Editing a nanobody against the 2-O-methyltransferase NoeI

The target is NoeI from Ferrimicrobium acidiphilum, possibly a single domain of it: MLLGLGRGKSFPLSLGEARINIQSVSDLGTLQSCIIDINEELMIPPLLGHTPFLVDVGANIGQWTASVKLFLPDAQVLAVEPDPRSFDRLKSNVSNLSGVECINCAAGSEPGYAPLYRQPLSTMSTLQPSSGDALDDVLEVLIQPLDDLLQEADNIDLLKIDVEGSELDVLRGCKRSLEHSALLLVEISLARGSTNGINFLAELKQLQPKARIIKFGRPLGHRSQPLCQDVLLALN

The starting nanobody is: QVQLQESGGGLVQPGGSLRLSCAASGSTFSKMILGWYRQPPGKQREWVATITSTGKTNYADSVKGRFAISRDNAKNTVYLQMNDLKPEDTAVYYCNAFNRYGESWGQGTQVTVSS

Predicted structure:
């Protein structure tokens, strides 16, 4: 089964009521990491009520959304994913889950339409390409501020941002929604020479002066040269 | 689904102006993100302008300063004011409406800029 992954073979995997179509070892590894991070490393379910409203920005093929629904089956989730190929898989993978809505756009600071730079790994896409990266193709995607996608009355119990380098733009487009958010989960860059993580946290602190870090996820990459890390923050 | 109908296209000389209108059906218009796209002859459809439900606007670089998008929620209508038109602006112009429930397209209206 695993030997066929990445060679055009795929298999379905049941996760509660979700049916995730696994097409690569990376898909399976990401799903496992989501389950462990949600339940063990960050311990997210005890921080939330029975029927929380969650926003999954950068939902990819739905591994995080399906994993959180495993532990919180009555959660309402808005999943946002710009890449049409990942979006089609997202919709299919979460189609059996109640309370999940999916939006095919990128979240950003301004409305627009911009190139999305896709990498050879099928689940990694970015609006912020690195010099020297191998790219599979480039396609145009719709960009919308989260504040224009969400209702003014929506209280967000957890906002998750994992958009491969565009986190600051997402933040700038959700200032109103952030005022109504209890928790923020963001993946920050730890890469040598990058200031993206510290810049995000600095701007977040200006917008939400009472914001405080309550947990760190596992650093990813080499232990002496980590590349990124999830940060869970309380915003009130 | 929302139904969209464009109007206001036509033949205009370089340097001229046109205003496109797009009428929408449905009570959710005020919550929709509205846009204009165009398809030049023999080319792919390309984005022109967007106006969000809160009134924020943005434009493709090729039309900035010449085109203005606006909306009238009372009339369920989005507009594209096109000034200083150039032959490169010749295209079929499409109205688009988007929200978290879906996306709708109009049938298009032809704009031709020619002497």
């Amino acid at each position: 089964m695993l030997l066929g992954l990445g060679r055009g073979k795929s298999f379905p995997l049941s996760l509660g009521e979700a049916r995730i179509n696994i097409q690569s070892v990376s898909d399976l590894g990401t799903l496992q990491s989501c389950i462990i991070d949600i339940n063990e490393e960050l311990m997210i379910p005890p921080l939330l009520g029975h029927t929380p409203f969650l926003v999954d920005v950068g939902a990819n093929i739905g591994q995080w959304t399906a994993s959180v629904k495993l532990f919180l089956p009555d959660a309402q989730v808005l999943a946002v994913e710009p890449d049409p190929r990942s979006f089609d898989r997202l919709k299919s993978n979460v189609s059996n889950l109640s309370g999940v809505e999916c939006i095919n756009c990128a979240a950003g600071s301004e409305p627009g339409y911009a190139p999305l730079y896709r990498q050879p790994l099928s689940t990694m896409s970015t609006l912020q390409p690195s010099s020297g990266d191998a790219l599979d193709d480039v396609l145009e995607v719709l960009i919308q501020p989260l504040d224009d996608l969400l209702q003014e009355a929506d209280n967000i119990d957890l906002l998750k941002i994992d958009v491969e380098g565009s986190e600051l733009d997402v933040l700038r487009g959700c200032k109103r929604s952030l005022e109504h958010s209890a928790l923020l989960l963001v993946e920050i860059s730890l890469a040598r020479g990058s200031t993206n993580g510290i810049n995000f946290l600095a701007e977040l602190k200006q917008l939400q002066p009472k914001a405080r870090i309550i947990k760190f996820g596992r650093p990813l990459g080499h232990r002496s040269q980590p590349l990124c890390q999830d940060v869970l923050l309380a915003l009130n | 689904q929302v139904q969209l109908q464009e109007s206001g296209g036509g033949l205009v000389q370089p340097g001229g102006s046109l205003r496109l209108s797009c009428a929408a059906s449905g009570s959710t218009f005020s919550k929709m993100i509205l846009g204009w796209y165009r398809q030049p002859p023999g080319k792919q459809r390309e984005w022109v302008a967007t106006i969000t439900s809160t009134g924020k606007t943005n434009y493709a670089d090729s039309v900035k300063g010449r085109f203005a998008i606006s909306r009238d929620n009372a009339k369920n209508t989005v507009y594209l004011q096109m000034n200083d038109l150039k032959p490169e602006d010749t295209a079929v112009y499409y109205c688009n409406a988007f929200n978290r429930y879906g996306e709708s397209w109009g049938q298009g209206t032809q704009v031709t800029v020619s002497s």

The site on NoeI combines strand residues I103 and L142 with loop residues P111 and Q144 and two acids, E101 and D148. The binder's CDR2 lies near P111 and D148, its CDR3 near I103, and its framework against target Y113. Numbering runs sequentially along each chain, and all edits are to the binder. Every structure and binding outcome here comes from computation, not measurement.

1. What follows from I to V at position 33 and T to S at position 54? Predicted binding is weaker. Binder I33 rests on target Q144, and T54 hydrogen-bonds to target D148. Each edit removes a carbon, perhaps loosening the fit, but the mutant cannot be placed reliably.

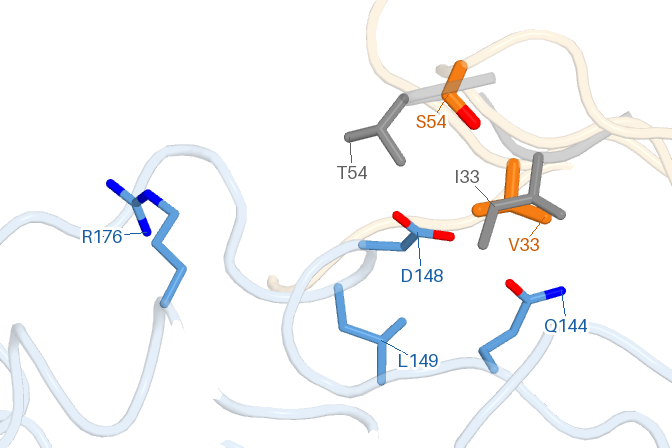
I33V and T54S near target Q144 and D148, with old side chains gray, new ones orange and target residues blue. Each close-up shows one of several predicted models, with close polar atoms joined by dashes; the description keeps to bonds found in a majority of the models.

2. What about N to R at position 58 and F to I at position 98? Predicted binding is greatly improved, and both edits carry forward. Binder R58 trades a hydrogen bond to the target's P111 backbone for a salt bridge with D148, which suits its long, positive side chain. Binder I98 keeps target I103 and L142 but loses C105. The whole binder also shifts, so neither edit earns sole credit.

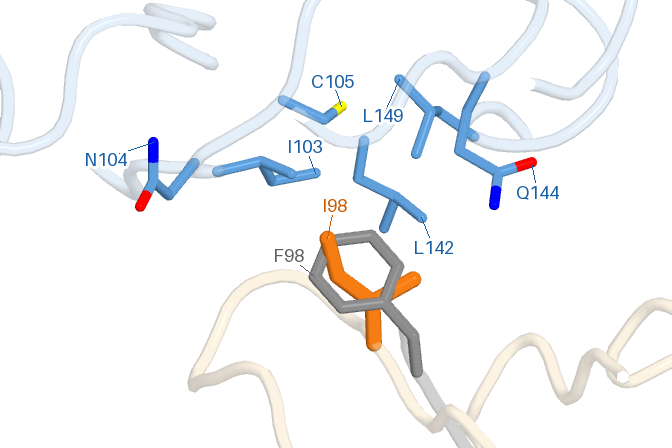
F98I beside target I103, C105 and L142.

3. How do T to K at position 50 and T to G at position 52 fare? They are predicted to be very damaging. The threonines lie against target P111 and D148, respectively, and the mutant finds no dependable orientation. Lysine may crowd the interface, while glycine may slacken CDR2.

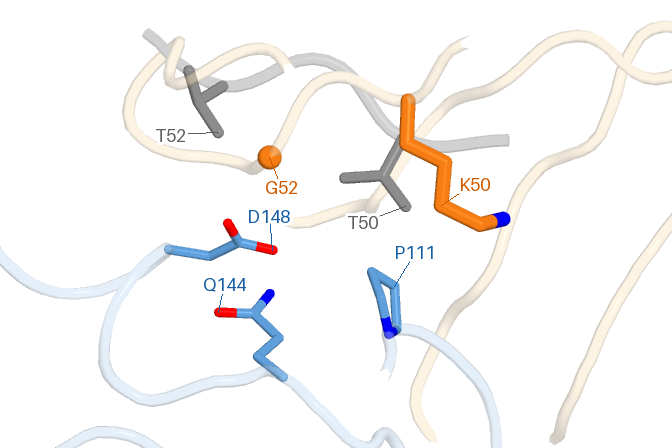
T50K and T52G near target P111 and D148.

4. What happens with I to F at position 33 and N to F at position 99? Predicted binding is much weaker. Binder I33 now sits against target L149, while N99 grazes target I103. Two rings may be too bulky, although their contacts are uncertain.

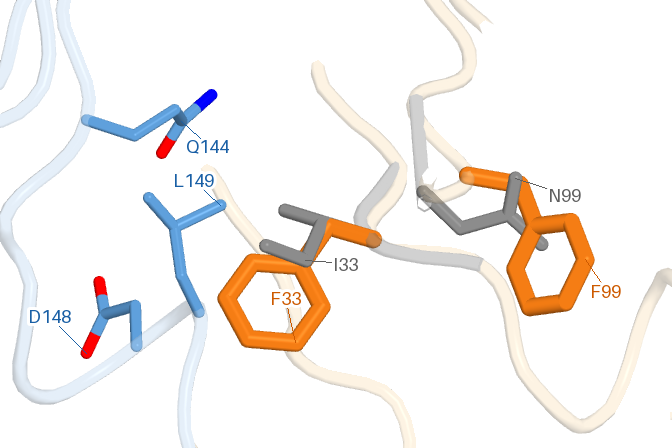
I33F and N99F overlaid on the earlier pose, with target Q144, D148 and L149.

5. What comes of I to L at position 98, Y to F at position 101 and G to I at position 102? Predicted binding is sharply reduced. Of the replaced residues, only I98 steadily touches the target, at I103 and L142. With the mutant's placement unresolved, contacts do not explain the loss.

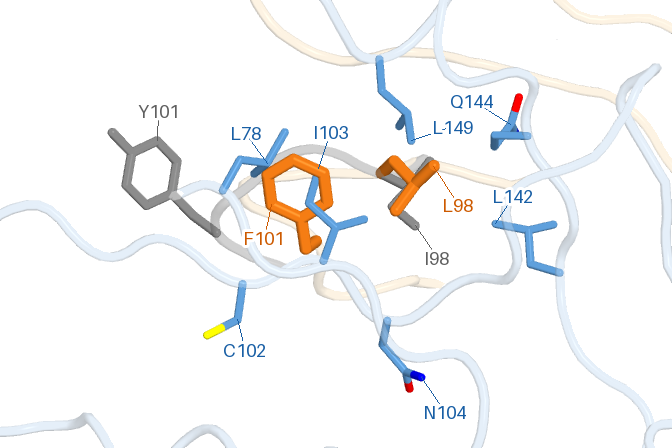
Y101F and I98L overlaid on the earlier pose, near target I103 and L142.

6. What about R to K at positions 58 and 100, with E to Q at position 103? Predicted binding is reduced. The lysines keep the salt bridges to target D148 and E101, and binder Q103 adds a hydrogen bond to the target's N104 backbone. Binder T50 leaves target P111, but the contacts offer no clear cause.

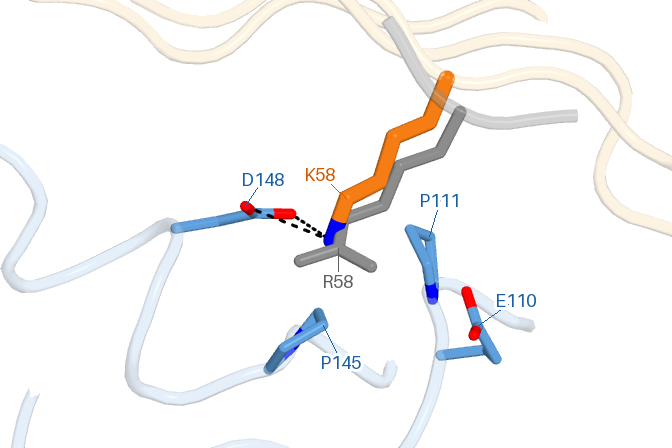
R58K beside target P111 and D148.

7. How does the binder take R to Y at position 58 and R to I at position 100? The pair is predicted to be highly damaging, leaving no convincing fit. Neither neutral replacement can form the arginines' salt bridges with target D148 and E101, which may contribute.

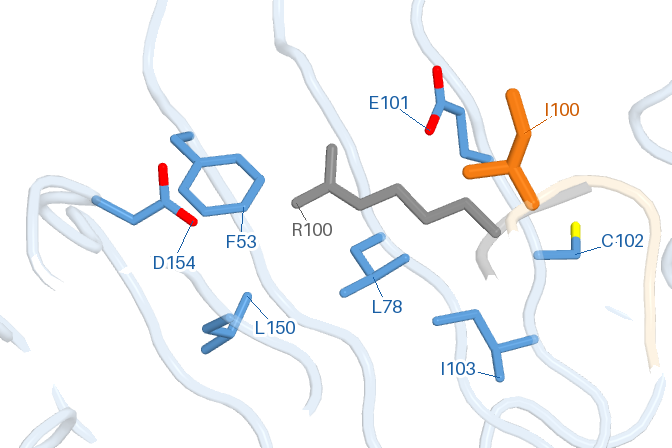
R100I overlaid on the earlier pose, near target L78, E101 and I103.

8. What follows from I to Y at position 33, N to L at position 96 and Y to R at position 101? Predicted binding is weaker. Binder Y33 gains hydrogen bonds to target Q144 and D148, L96 stays on target L142, and R101 only skims the surface. These gains may be outweighed as binder R100 loses its salt bridge and W47 leaves target G112.

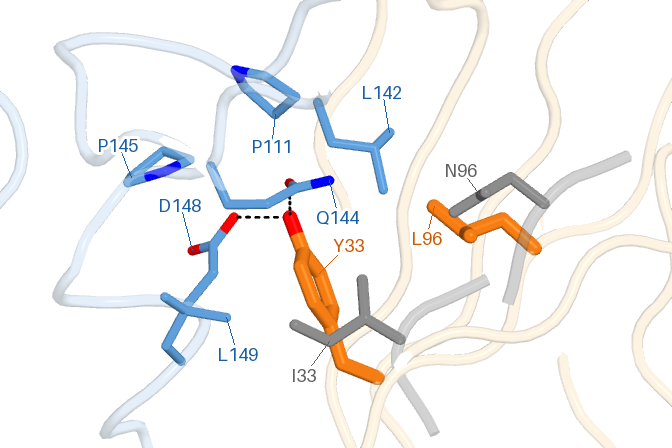
I33Y and N96L near target L142, Q144 and D148.

9. What of T to L at position 52, R to K at position 100 and Y to S at position 101? Predicted binding is far weaker, and the new contacts are uncertain. Binder T52 adjoins target D148, where a larger, greasy leucine may be unwelcome. The lysine could also disturb the pairing with target E101.

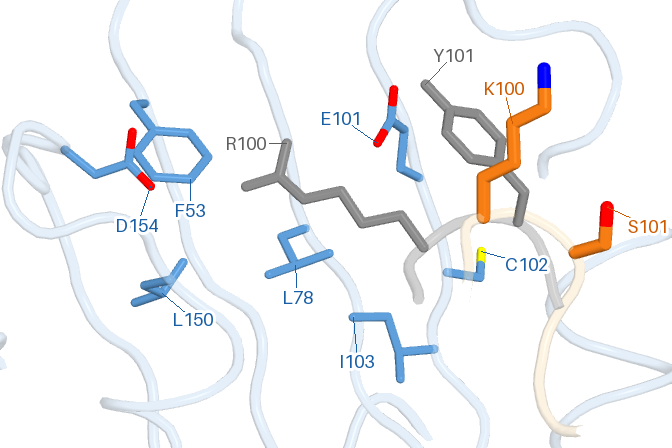
R100K and Y101S overlaid on the earlier pose, near target E101 and I103.

10. How do T to D at position 52 and N to R at position 99 fare? Predicted binding is greatly reduced, with no settled placement. Aspartate may repel neighboring target D148, and arginine may not fit where binder N99 brushes target I103.

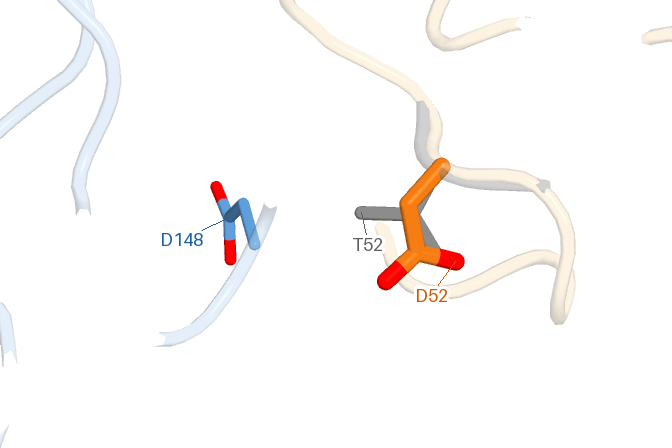
T52D overlaid on the earlier pose, beside target D148.

11. What happens with I to L at position 98, Y to F at position 101 and E to N at position 103? Predicted binding is much stronger, making this the best design so far. Binder L98 extends its packing to target N104 and C105. The backbone of F101 hydrogen-bonds to target K91, and binder N103 hydrogen-bonds to target N104, including its backbone. Mutant 5 shares the first two edits, so the difference lies in gaining N103, keeping G102, or both.

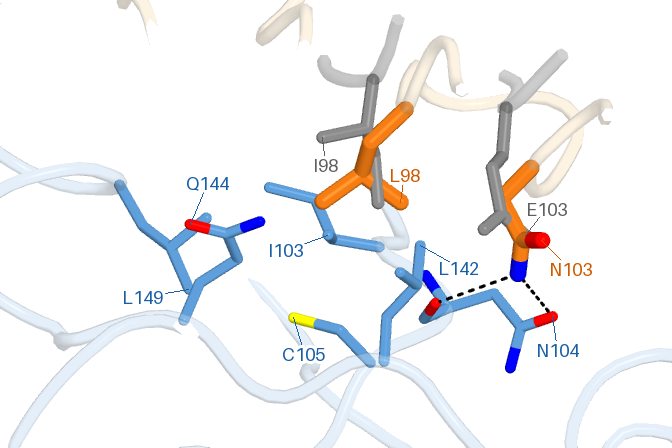
I98L and E103N near target I103, N104, C105 and L142.

12. What about R to S at position 100 and N to T at position 103? They are predicted to be severely damaging, and no reliable complex emerges. Binder R100 now makes only glancing contacts, whereas N103 hydrogen-bonds to target N104. Threonine may be too short to replace that amide, though serine could share the blame.

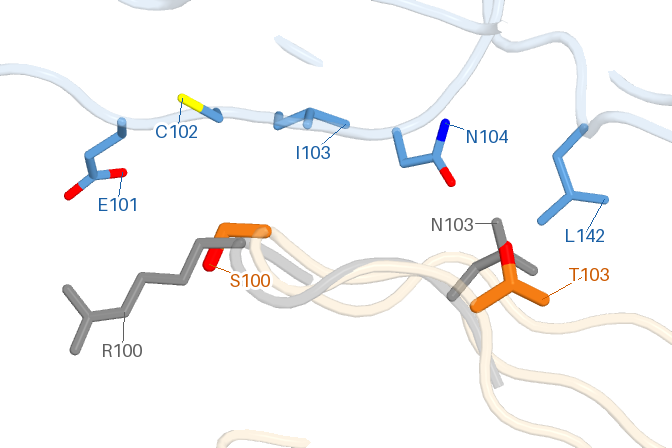
R100S and N103T near target E101 and N104.

13. What comes of F to Y at position 101 and G to R at position 102? Predicted binding is much weaker. Binder F101 bonds to target K91 through its backbone, and G102 lightly meets target F87 and N104. An added hydroxyl or a long, charged side chain might distort the loop, but the mutant's arrangement is unclear.

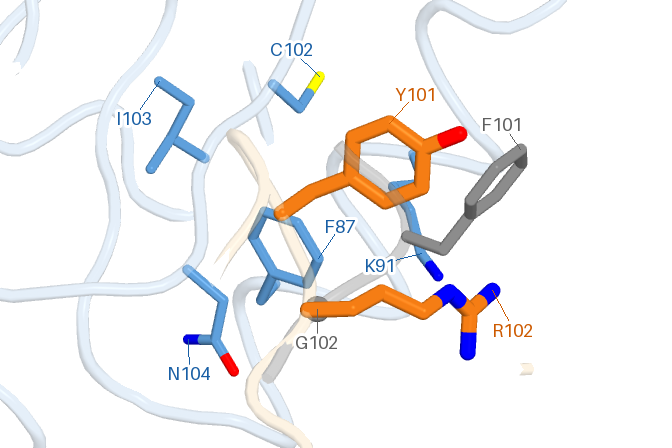
F101Y and G102R overlaid on the earlier pose, near target F87, K91 and N104.

14. How do R to Y at position 100 and G to I at position 102 fare? The pair is predicted to be advantageous and is kept. Tyrosine replaces a loosely engaged arginine with a ring against target L78, E101 and I103. Binder F101 now lies on target K91 and E101, exchanging its hydrogen bond to K91 for one with the C102 backbone. Binder I102 makes no lasting contact. All three edits of mutant 5 are now present, suggesting that their effect depends on their neighbors.

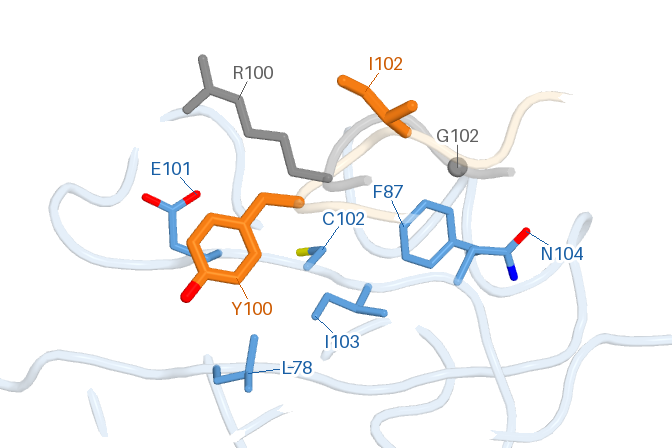
R100Y and G102I near target L78, E101 and I103.

15. What follows from L to G at position 98, Y to I at position 100 and F to W at position 101? Predicted binding is sharply reduced, without a trustworthy pose. The replaced residues cover the target strand from E101 to I103. Glycine removes a side chain, isoleucine loses a ring and tryptophan adds bulk, any of which could spoil that fit.

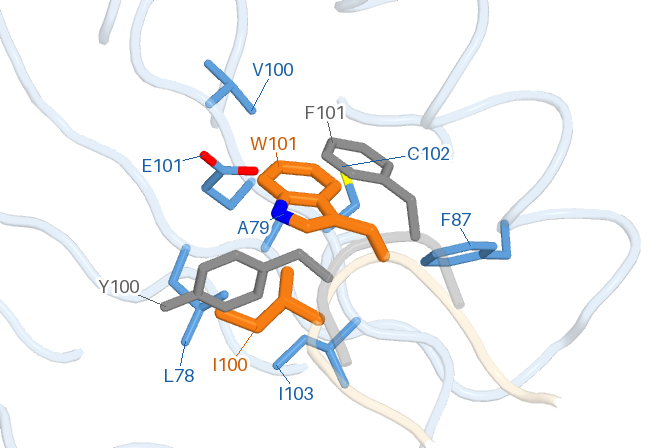
F101W and Y100I near target L78, E101, C102 and I103.

16. What of T to Y at position 52 and R to K at position 58? Predicted binding is essentially unchanged, and the best design so far stays. Binder Y52 hydrogen-bonds to target Q144 and D148 instead of Q151, while K58 preserves the salt bridge to target D148. The new bonds may offset packing lost by binder I33 and T50.

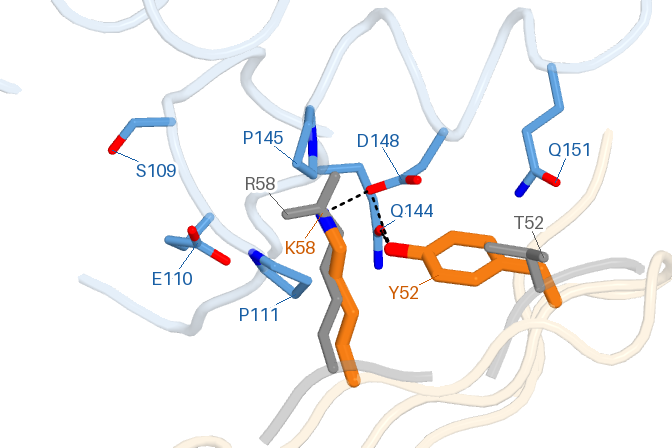
R58K and T52Y near target P111, Q144, D148 and Q151.

17. What happens with L to I at position 98 and F to L at position 101? Predicted binding is far weaker. Binder I98 loses target Q144, and L101 keeps neither the ring's packing nor its backbone bond. Binder Y100 and N103 also lose contacts, suggesting that modest changes of shape can unseat much of CDR3.

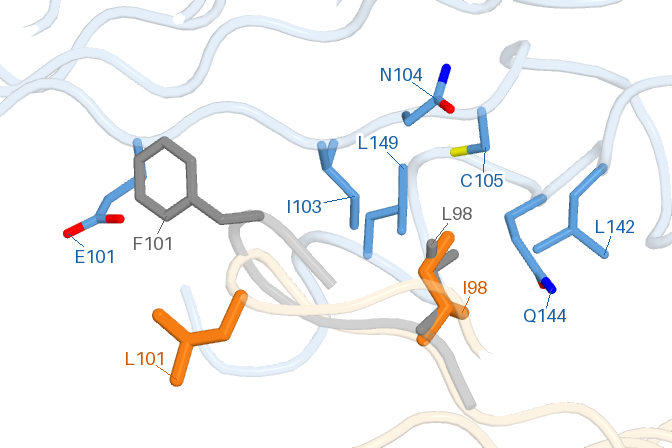
L98I and F101L near target E101, I103 and Q144.

The best design overall is mutant 14, with much stronger predicted binding than the start: QVQLQESGGGLVQPGGSLRLSCAASGSTFSKMILGWYRQPPGKQREWVATITSTGKTRYADSVKGRFAISRDNAKNTVYLQMNDLKPEDTAVYYCNALNYFINSWGQGTQVTVSS

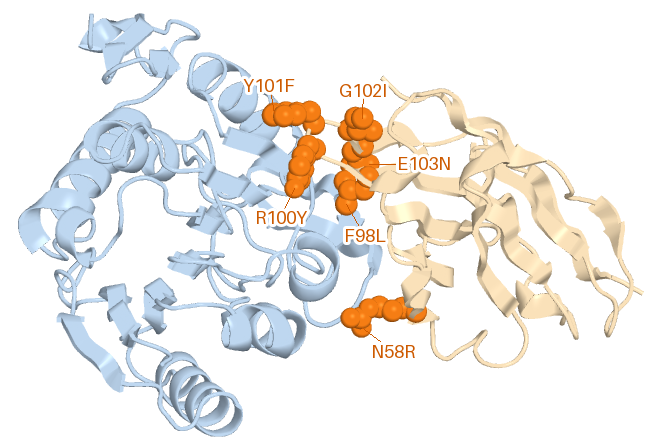
The final complex, with the target pale blue, the binder pale orange and side chains that differ from the start as orange spheres.

In CDR2, the predictions favor a positive side chain at position 58 facing target D148, with hydroxyls at positions 52 to 54 to hydrogen-bond around target Q151. In CDR3, they favor leucine at 98 against target I103 and L142, tyrosine at 100 and phenylalanine at 101 along the strand, and asparagine at 103 facing target N104. Framework Y37 and W105 add aromatic packing on target Y113 and L142.

The predictions discourage aspartate, leucine or glycine at binder position 52, aromatics at 33, bulky residues at 99, and reshaping the L98, Y100 and F101 cluster. These edits all come in combinations, so each preference may depend on the surrounding sequence.